Student: How can an antibody cover a site that mixes greasy side chains, arginines and exposed backbone without leaving polar groups unpartnered? The target is a ferrous iron transporter FeoA-like domain-containing protein from Verrucomicrobiota.

Target sequence: MLPVIPKLTLSTAKCGEQLRVRHICPDCPHCVRLRELGFRDHVVVRKIADGAAVICLLMGTRLALGRELCDHVEVERFAA

Starting Fv, VH and VL: VH: DVQLQESGPSLVKPSQTLSLTCSVTGDSIKDGIWSWIRKFPGNRLEYMGYVYDEEITFYNPSLKSRISITRDTSKNQYYLDLNSVTTEDTATYYCANDNLDYWGQGTLVTVSA VL: DIVLTQSPATLSVTPGNSVSLSCRASQSINRVLHWYQQKSHESPRLLIKFASTLLSGIPSRFSGSGSGTDFTLSINSVETEDFGMYFCQQTYDELDTFGGGTKLEIK

Folding the sequences together gives this model.
């Protein structure tokens, strides 16, 4: 079995990176919560810190996210 | 309604550590991000940093070797320690929540010999 | 650091007249600019977030505009309770910074 290429999520991204949200699943309860917090496809988020929670700046709003939510935020690196 | 109140000494001598407490009522600090801001004479505001928990903090790079922000969830309090103060650290110190929409009343700390 | 430059430093106005306060950022911060009011012996109060979104309970005579580097706070028909300091703040970068403030005083 060949290894699956891992997708980049807010959980796996490095701190300090500028990221763009690629995908938020439309139907799951975690993704409903993420949309309530302001996550949408193509918004910019910066990962600040990683520990018991992930601290990020979502369009200038500081958020502390539980790690289970971060696994559902697929992102891509935002090239300078 | 969330309320924040600063407490601590109003006078600190140069080279000492400035230590302040923020007491939070109306909500638990456990899952929030909690900030310190100061306002110098002449009305310049400076964001000092925040604490989330024992591992996750942020400090203004201009202060990073001198500042520590900690919390005690059992007391619902968080703290500022600023080491090796000089007269340039004289300011009104505010605690505030993560998006700065709830602020304490502020406490003036004078650094003087 | 992102530097915010507010102008003018002091603005004298007769109640009933309208004013505009300027905040200029040293780099583009999109719309991630917030406005605060601080009256004597009080803590800052958030008026407007994200350049133009008025917080609940703030009088509609306050409005904000701008994007990129140039931002404006407008007060239509200034009332006596509006005198005090006004600060802009950016949260675009991980380090928040504030402008130097504009003092609004009675003419």
């Amino acid at each position: 079995m060949l290894p699956v290429i891992p997708k980049l999520t807010l959980s796996t991204a490095k701190c300090g990176e500028q990221l763009r949200v690629r995908h938020i699943c439309p139907d799951c309860p975690h993704c409903v919560r993420l949309r309530e917090l302001g996550f949408r496809d193509h918004v910019v988020v910066r990962k600040i810190a990683d520990g018991a929670a992930v601290i990020c700046l979502l369009m200038g709003t500081r958020l502390a996210l539980g790690r289970e939510l971060c696994d559902h935020v697929e992102v891509e690196r935002f090239a300078a | 309604d969330v309320q924040l109140q600063e407490s601590g000494p109003s006078l600190v001598k140069p080279s000492q550590t400035l230590s302040l407490t923020c007491s939070v009522t109306g909500d638990s600090i456990k899952d929030g991000i909690w900030s310190w801001i100061r306002k110098f004479p002449g009305n310049r505001l400076e964001y000092m940093g925040y604490v989330y928990d024992e591992e996750i903090t942020f400090y203004n790079p201009s202060l990073k070797s001198r500042i520590s922000i900690t919390r005690d969830t059992s007391k619902n309090q968080y703290y500022l320690d600023l080491n090796s103060v000089t007269t340039e650290d004289t300011a009104t110190y505010y605690c505030a929540n993560d998006n700065l929409d709830y602020w304490g009343q502020g406490t003036l700390v004078t650094v003087s010999a | 650091d992102i530097v915010l430059t507010q102008s003018p430093a002091t603005l004298s106005v007769t109640p009933g007249n309208s004013v505009s306060l300027s905040c200029r950022a040293s780099q583009s911060i999109n719309r991630v600019l917030h406005w605060y009011q601080q009256k004597s012996h009080e803590s800052p109060r958030l008026l407007i977030k994200f350049a133009s979104t008025l917080l609940s309970g703030i009088p509609s005579r306050f409005s904000g505009s701008g994007s990129g580097t140039d931002f404006t706070l407008s007060i239509n028909s200034v009332e006596t309770e509006d005198f005090g300091m006004y600060f802009c703040q950016q949260t675009y970068d991980e380090l928040d910074t504030f402008g130097g403030g504009t003092k609004l005083e009675i003419k």

Tutor: It has to match both shape and charge. Every structure and outcome here is a computer prediction of binding, with nothing measured. Numbering runs sequentially along each chain. We compare each variant with the template, meaning the best design so far.

Student: Would I regret ordering D to N at position 53 of VH, in CDR-H2?

Tutor: Probably; predicted binding gets much worse. VH D53 only grazes target A52, yet with asparagine no reliable pose emerges. The amide keeps the size but drops the charge, and so faint a contact doesn't explain the loss.

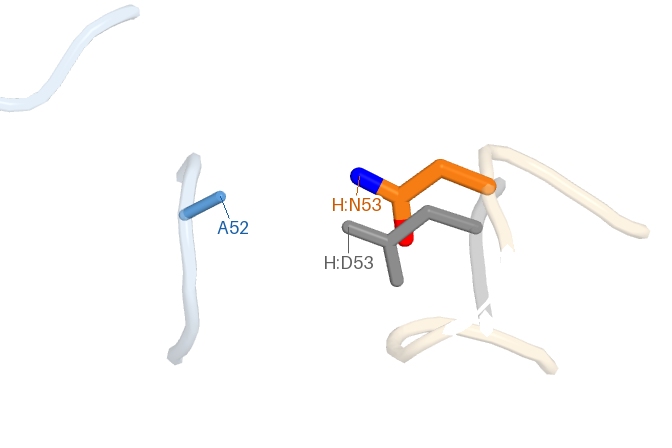
VH D to N at position 53 near target A52, with the old side chain gray, the new one orange and target residues blue. In every panel, a dashed line is a polar contact in that particular model; some don't hold up in repeat predictions, and the text doesn't count them.

Student: Does V to T at position 32 of VL, in CDR-L1, leave the target bound more firmly?

Tutor: Yes, more firmly in the prediction, so this becomes the template. Both residues rest against target G60, and the backbone of VL E94 gains a hydrogen bond to target R62. Threonine keeps valine's branched shape while adding a hydroxyl, which may suit the exposed backbone around a glycine.

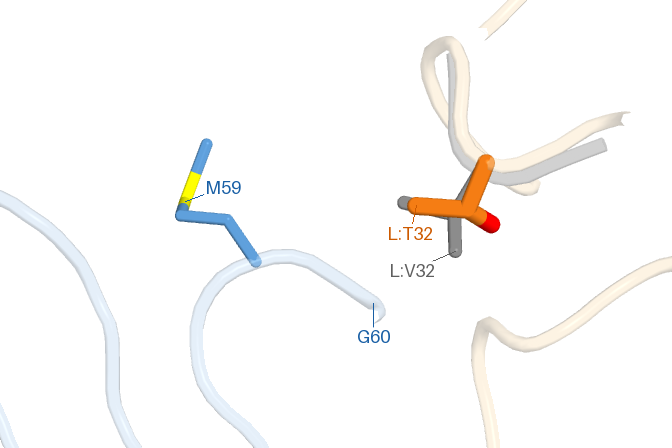
VL V to T at position 32, with target M59 and G60.

Student: With Y to Q at position 50 of VH, in CDR-H2, is the binder stronger or weaker?

Tutor: Much weaker, as modelled. VH Y50 lies against target R62, while the glutamine variant finds no dependable placement. An aromatic ring offers arginine a broad face that a flexible amide probably cannot replace.

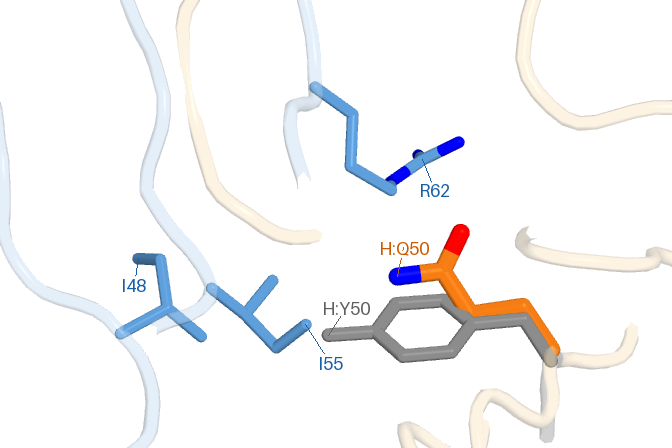
VH Y to Q at position 50, laid onto the earlier design's pose, with target I48, I55 and R62.

Student: Might I to V at position 56 of VH, in CDR-H2, bind more poorly?

Tutor: Yes, far poorer binding is expected. VH I56 nestles against target A49, G51 and I55; with valine, the docking becomes uncertain. Losing just one carbon may leave this nonpolar patch underfilled.

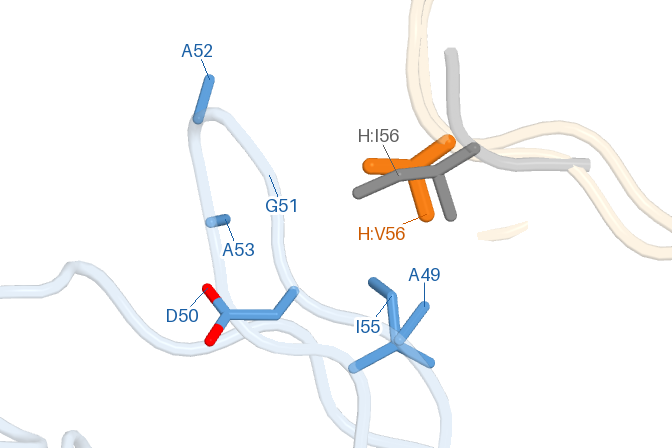
VH I to V at position 56, with target A49, G51 and I55.

Student: Does S to Y at position 35 of VH, in CDR-H1, improve on the template?

Tutor: No, predicted binding declines sharply. VH S35 has no lasting target contact, and the tyrosine variant has no trustworthy pose. The ring may crowd neighbouring binder residues, though the contacts cannot show that.

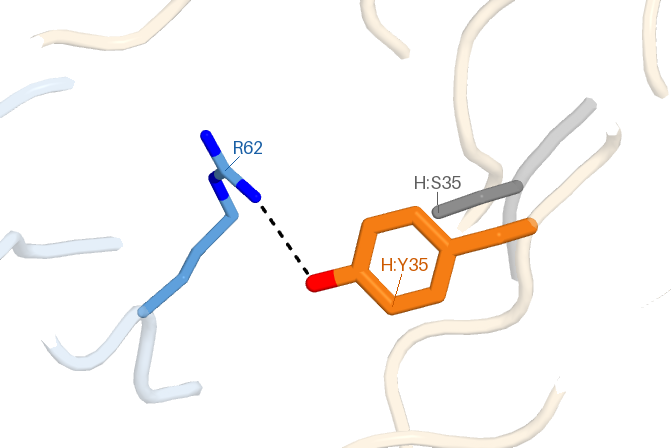
VH S to Y at position 35, with target R62.

Student: Is I to F at position 56 of VH an order I'd regret?

Tutor: Probably; computed binding is much worse. Isoleucine's fit against target A49, G51 and I55 gives way to an unresolved complex. Phenylalanine is also hydrophobic, so I infer that shape matters as well as greasiness.

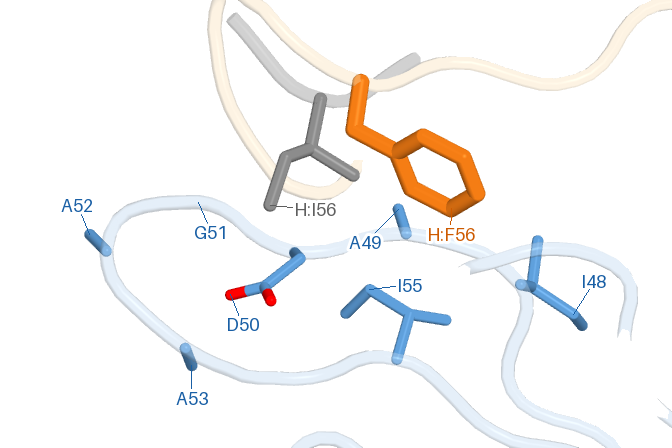
VH I to F at position 56, with target A49, G51 and I55.

Student: Is the target held more firmly with T to L at position 32 of VL?

Tutor: No, less firmly by prediction. Threonine sits against target G60, whereas leucine yields no convincing arrangement. It is longer and lacks the hydroxyl, and either could matter so close to target backbone.

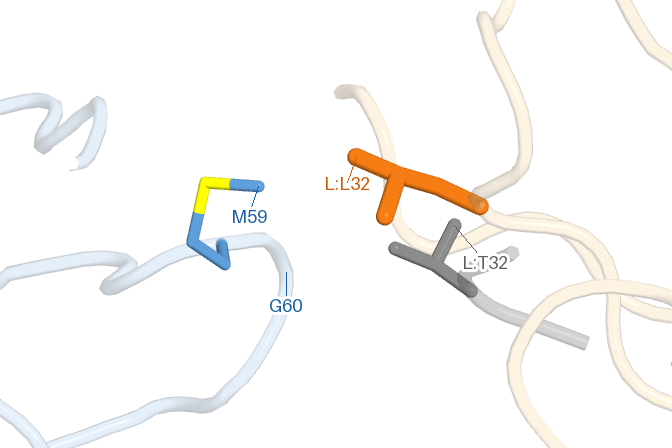
VL T to L at position 32, with target M59 and G60.

Student: Would you call T to Y at position 32 of VL stronger or weaker?

Tutor: Weaker, in the model. The pose that sets threonine against target G60 is no longer assured. Tyrosine has a hydroxyl, but at the far end of a ring, suggesting this spot needs compactness too.

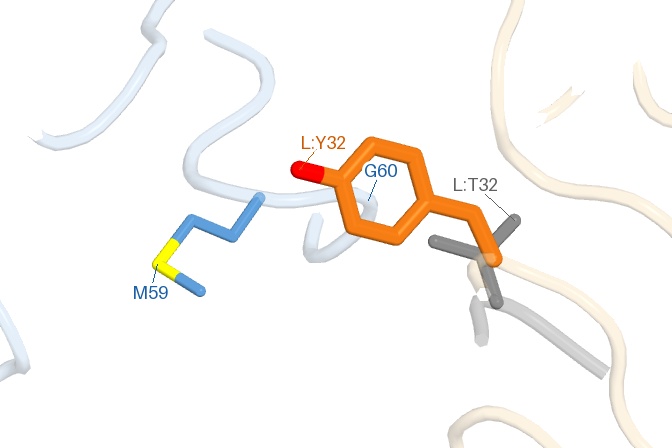
VL T to Y at position 32, with target M59 and G60.

Student: Should I expect poorer binding from D to G at position 53 of VH?

Tutor: Yes, much poorer binding is predicted. Aspartate's light touch on target A52 gives way to no settled pose. Glycine may loosen the loop, but it also removes the carboxylate, as asparagine does.

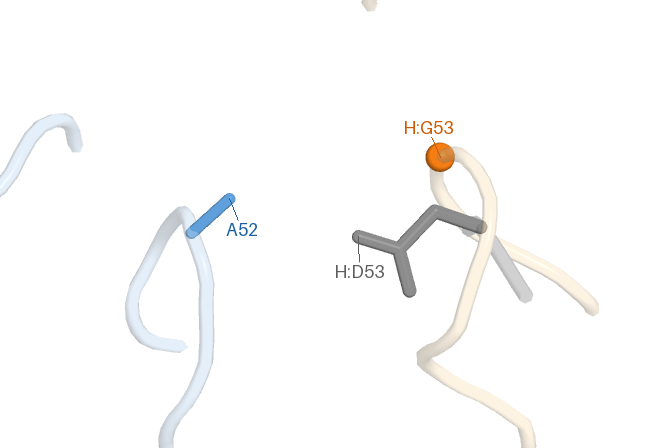
VH D to G at position 53, with target A52.

Student: Is binding improved by I to W at position 56 of VH?

Tutor: No, modelled binding falls steeply. Isoleucine fits against target A49, G51 and I55, but the tryptophan variant cannot be placed with confidence. Its wide, rigid rings are plausibly too much for that patch.

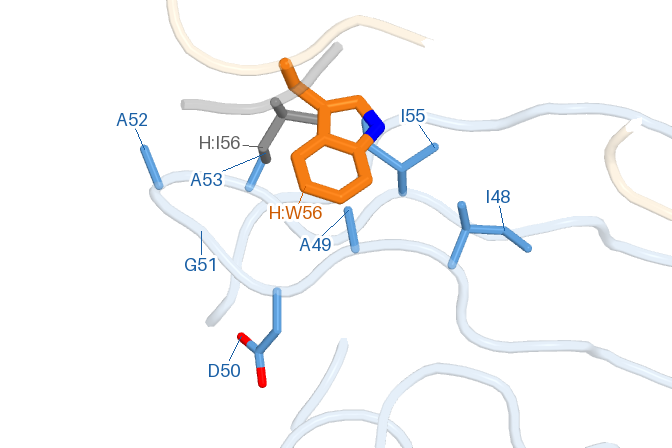
VH I to W at position 56, with target A49, G51 and I55.

Student: Would I regret D to L at position 31 of VH, in CDR-H1?

Tutor: Probably; predicted binding gets worse. VH D31 brushes target A64, while leucine makes no consistent contact. The substitution seems to trade a well-solvated charge for grease with nothing to cover.

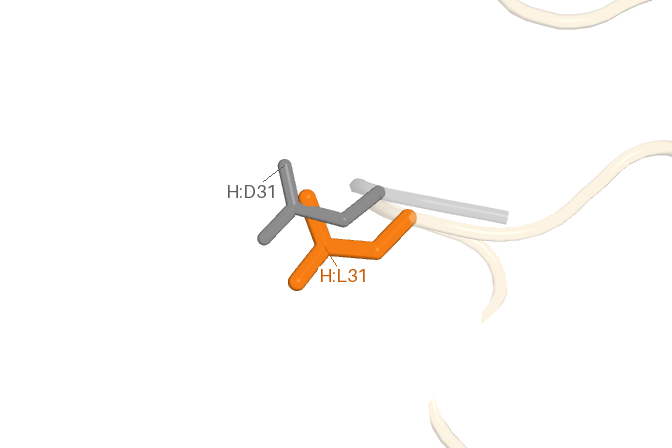
VH D to L at position 31, with no target residue close enough to be drawn.

Student: Does I to Y at position 33 of VH, in CDR-H1, give a firmer hold?

Tutor: No, the computed hold is far less firm. VH I33 presses on target I55, R62 and A64, and tyrosine leaves the binding mode in doubt. A large ring may not fit among those side chains.

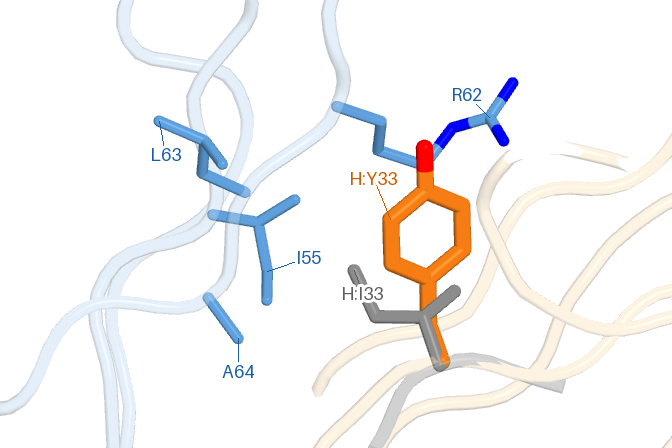
VH I to Y at position 33, laid onto the earlier design's pose, with target I55, R62 and A64.

Student: And I to V at position 33 of VH: stronger or weaker?

Tutor: Much weaker, the prediction says. Isoleucine's packing with target I55, R62 and A64 is replaced by no credible pose. Since both a larger and a smaller residue lose, I infer a closely fitted space.

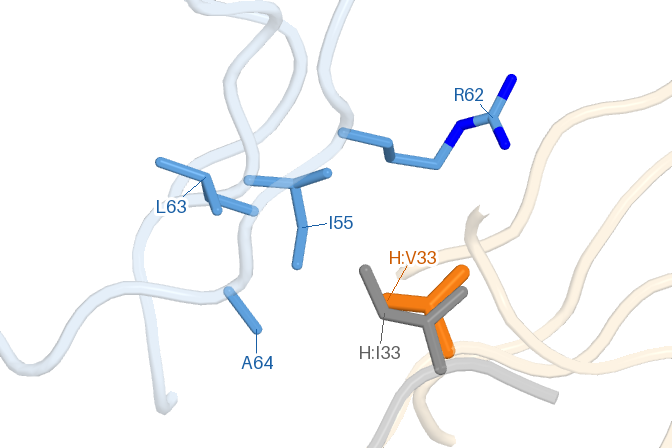
VH I to V at position 33, with target I55, R62 and A64.

Student: Might D to A at position 53 of VH bind more poorly?

Tutor: Yes, far poorer binding is expected, again without a clear pose. Asparagine, glycine and alanine all lack the carboxylate. It may support the loop or contribute useful charge; its glancing contact with target A52 doesn't tell us.

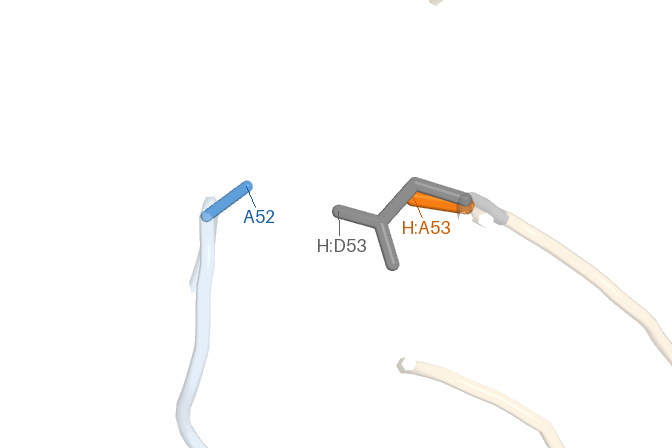
VH D to A at position 53, with target A52.

Student: Does D to W at position 93 of VL, in CDR-L3, improve binding?

Tutor: No, predicted binding declines greatly. VL D93 skims target R46 and L57, and the tryptophan variant has no secure placement. Removing an acid near arginine could hurt, as could the added bulk.

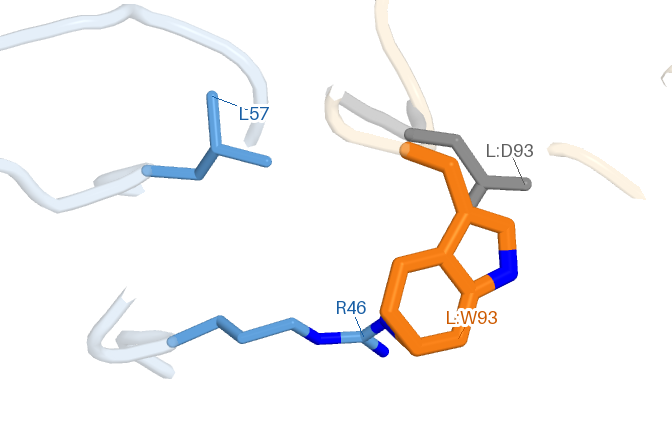
VL D to W at position 93, with target R46 and L57.

Student: Would I be sorry to order I to D at position 56 of VH?

Tutor: Probably; modelled binding is much worse, with no well-defined complex. Aspartate brings a charge where isoleucine covers target A49, G51 and I55, and shedding its water there is likely costly.

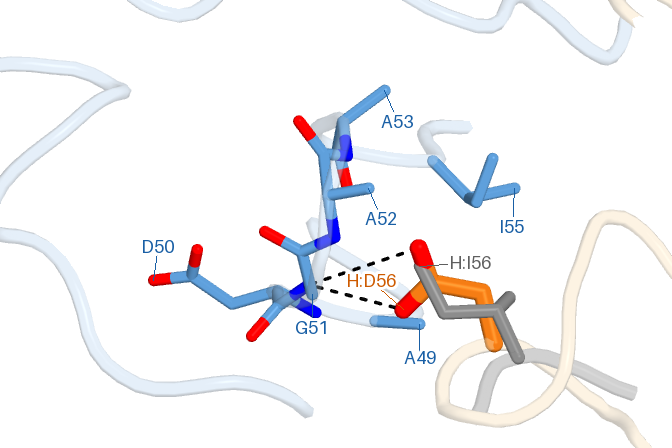
VH I to D at position 56, with target A49, G51 and I55.

Student: Does Y to D at position 92 of VL, in CDR-L3, bind the target more firmly?

Tutor: Yes, more firmly as computed, and it joins VL T32 in the template. Tyrosine only grazes target L57; aspartate lightly touches both L57 and R46. Negative charge near that arginine may help, although no salt bridge from VL D92 appears.

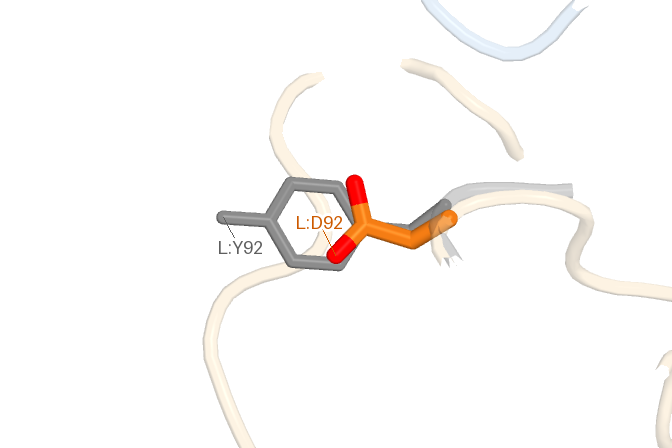
VL Y to D at position 92, with no target residue close enough to be drawn.

Student: Is T to S at position 91 of VL, in CDR-L3, stronger or weaker?

Tutor: Much stronger in the prediction, so it is carried forward. Serine keeps threonine's hydrogen bond to the backbone of target G60 but no longer packs against that residue. Meanwhile VH N99 gains contact with target R62. Dropping the methyl may let the partners settle together while preserving the useful hydroxyl.

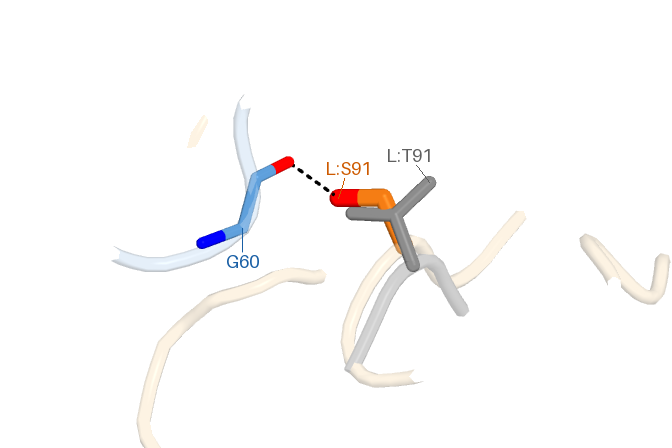
VL T to S at position 91, with target G60.

Student: Which design is best overall?

Tutor: The one with VL T32, S91 and D92, and VH unchanged. Its modelled interface is confident, and its predicted binding is far better than at the start.

Final sequence: VH: DVQLQESGPSLVKPSQTLSLTCSVTGDSIKDGIWSWIRKFPGNRLEYMGYVYDEEITFYNPSLKSRISITRDTSKNQYYLDLNSVTTEDTATYYCANDNLDYWGQGTLVTVSA VL: DIVLTQSPATLSVTPGNSVSLSCRASQSINRTLHWYQQKSHESPRLLIKFASTLLSGIPSRFSGSGSGTDFTLSINSVETEDFGMYFCQQSDDELDTFGGGTKLEIK

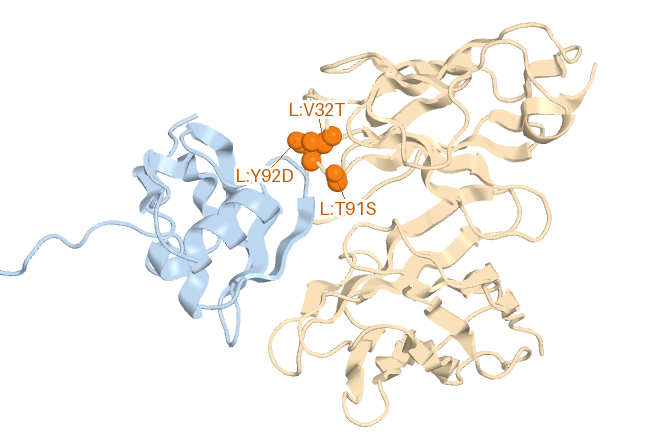
The whole final complex, with the target pale blue, the binder pale orange and side chains that differ from the start as orange spheres.

Student: So what does this target want from a binder?

Tutor: The predictions favor closely fitted hydrophobic residues around target I55. VH I33 covers it along with R62, L63 and A64, while VH I56 meets it and G51. VH Y52, never varied, adds a ring against target A53, I55 and A64.

Target R62 is the polar centre. It meets the ring of VH Y50, forms a salt bridge with VL D96, and hydrogen-bonds to the backbones of VH D98 and VL E94. Its own backbone bonds to VH N99.

Near target G60, the predictions favor small hydroxyl residues, with VL T32 packing alongside F50 and VL S91 bonding to the target backbone. Near target R46 they favor acids: VL D93 forms a salt bridge in the final model, with VL D92 next door.

They disfavor resizing either VH isoleucine, putting charge at VH 56, losing the ring at VH 50, and adding bulk at VH 35, VL 32 or VL 93. They also favor keeping VH D31 and D53, however little those aspartates touch the target.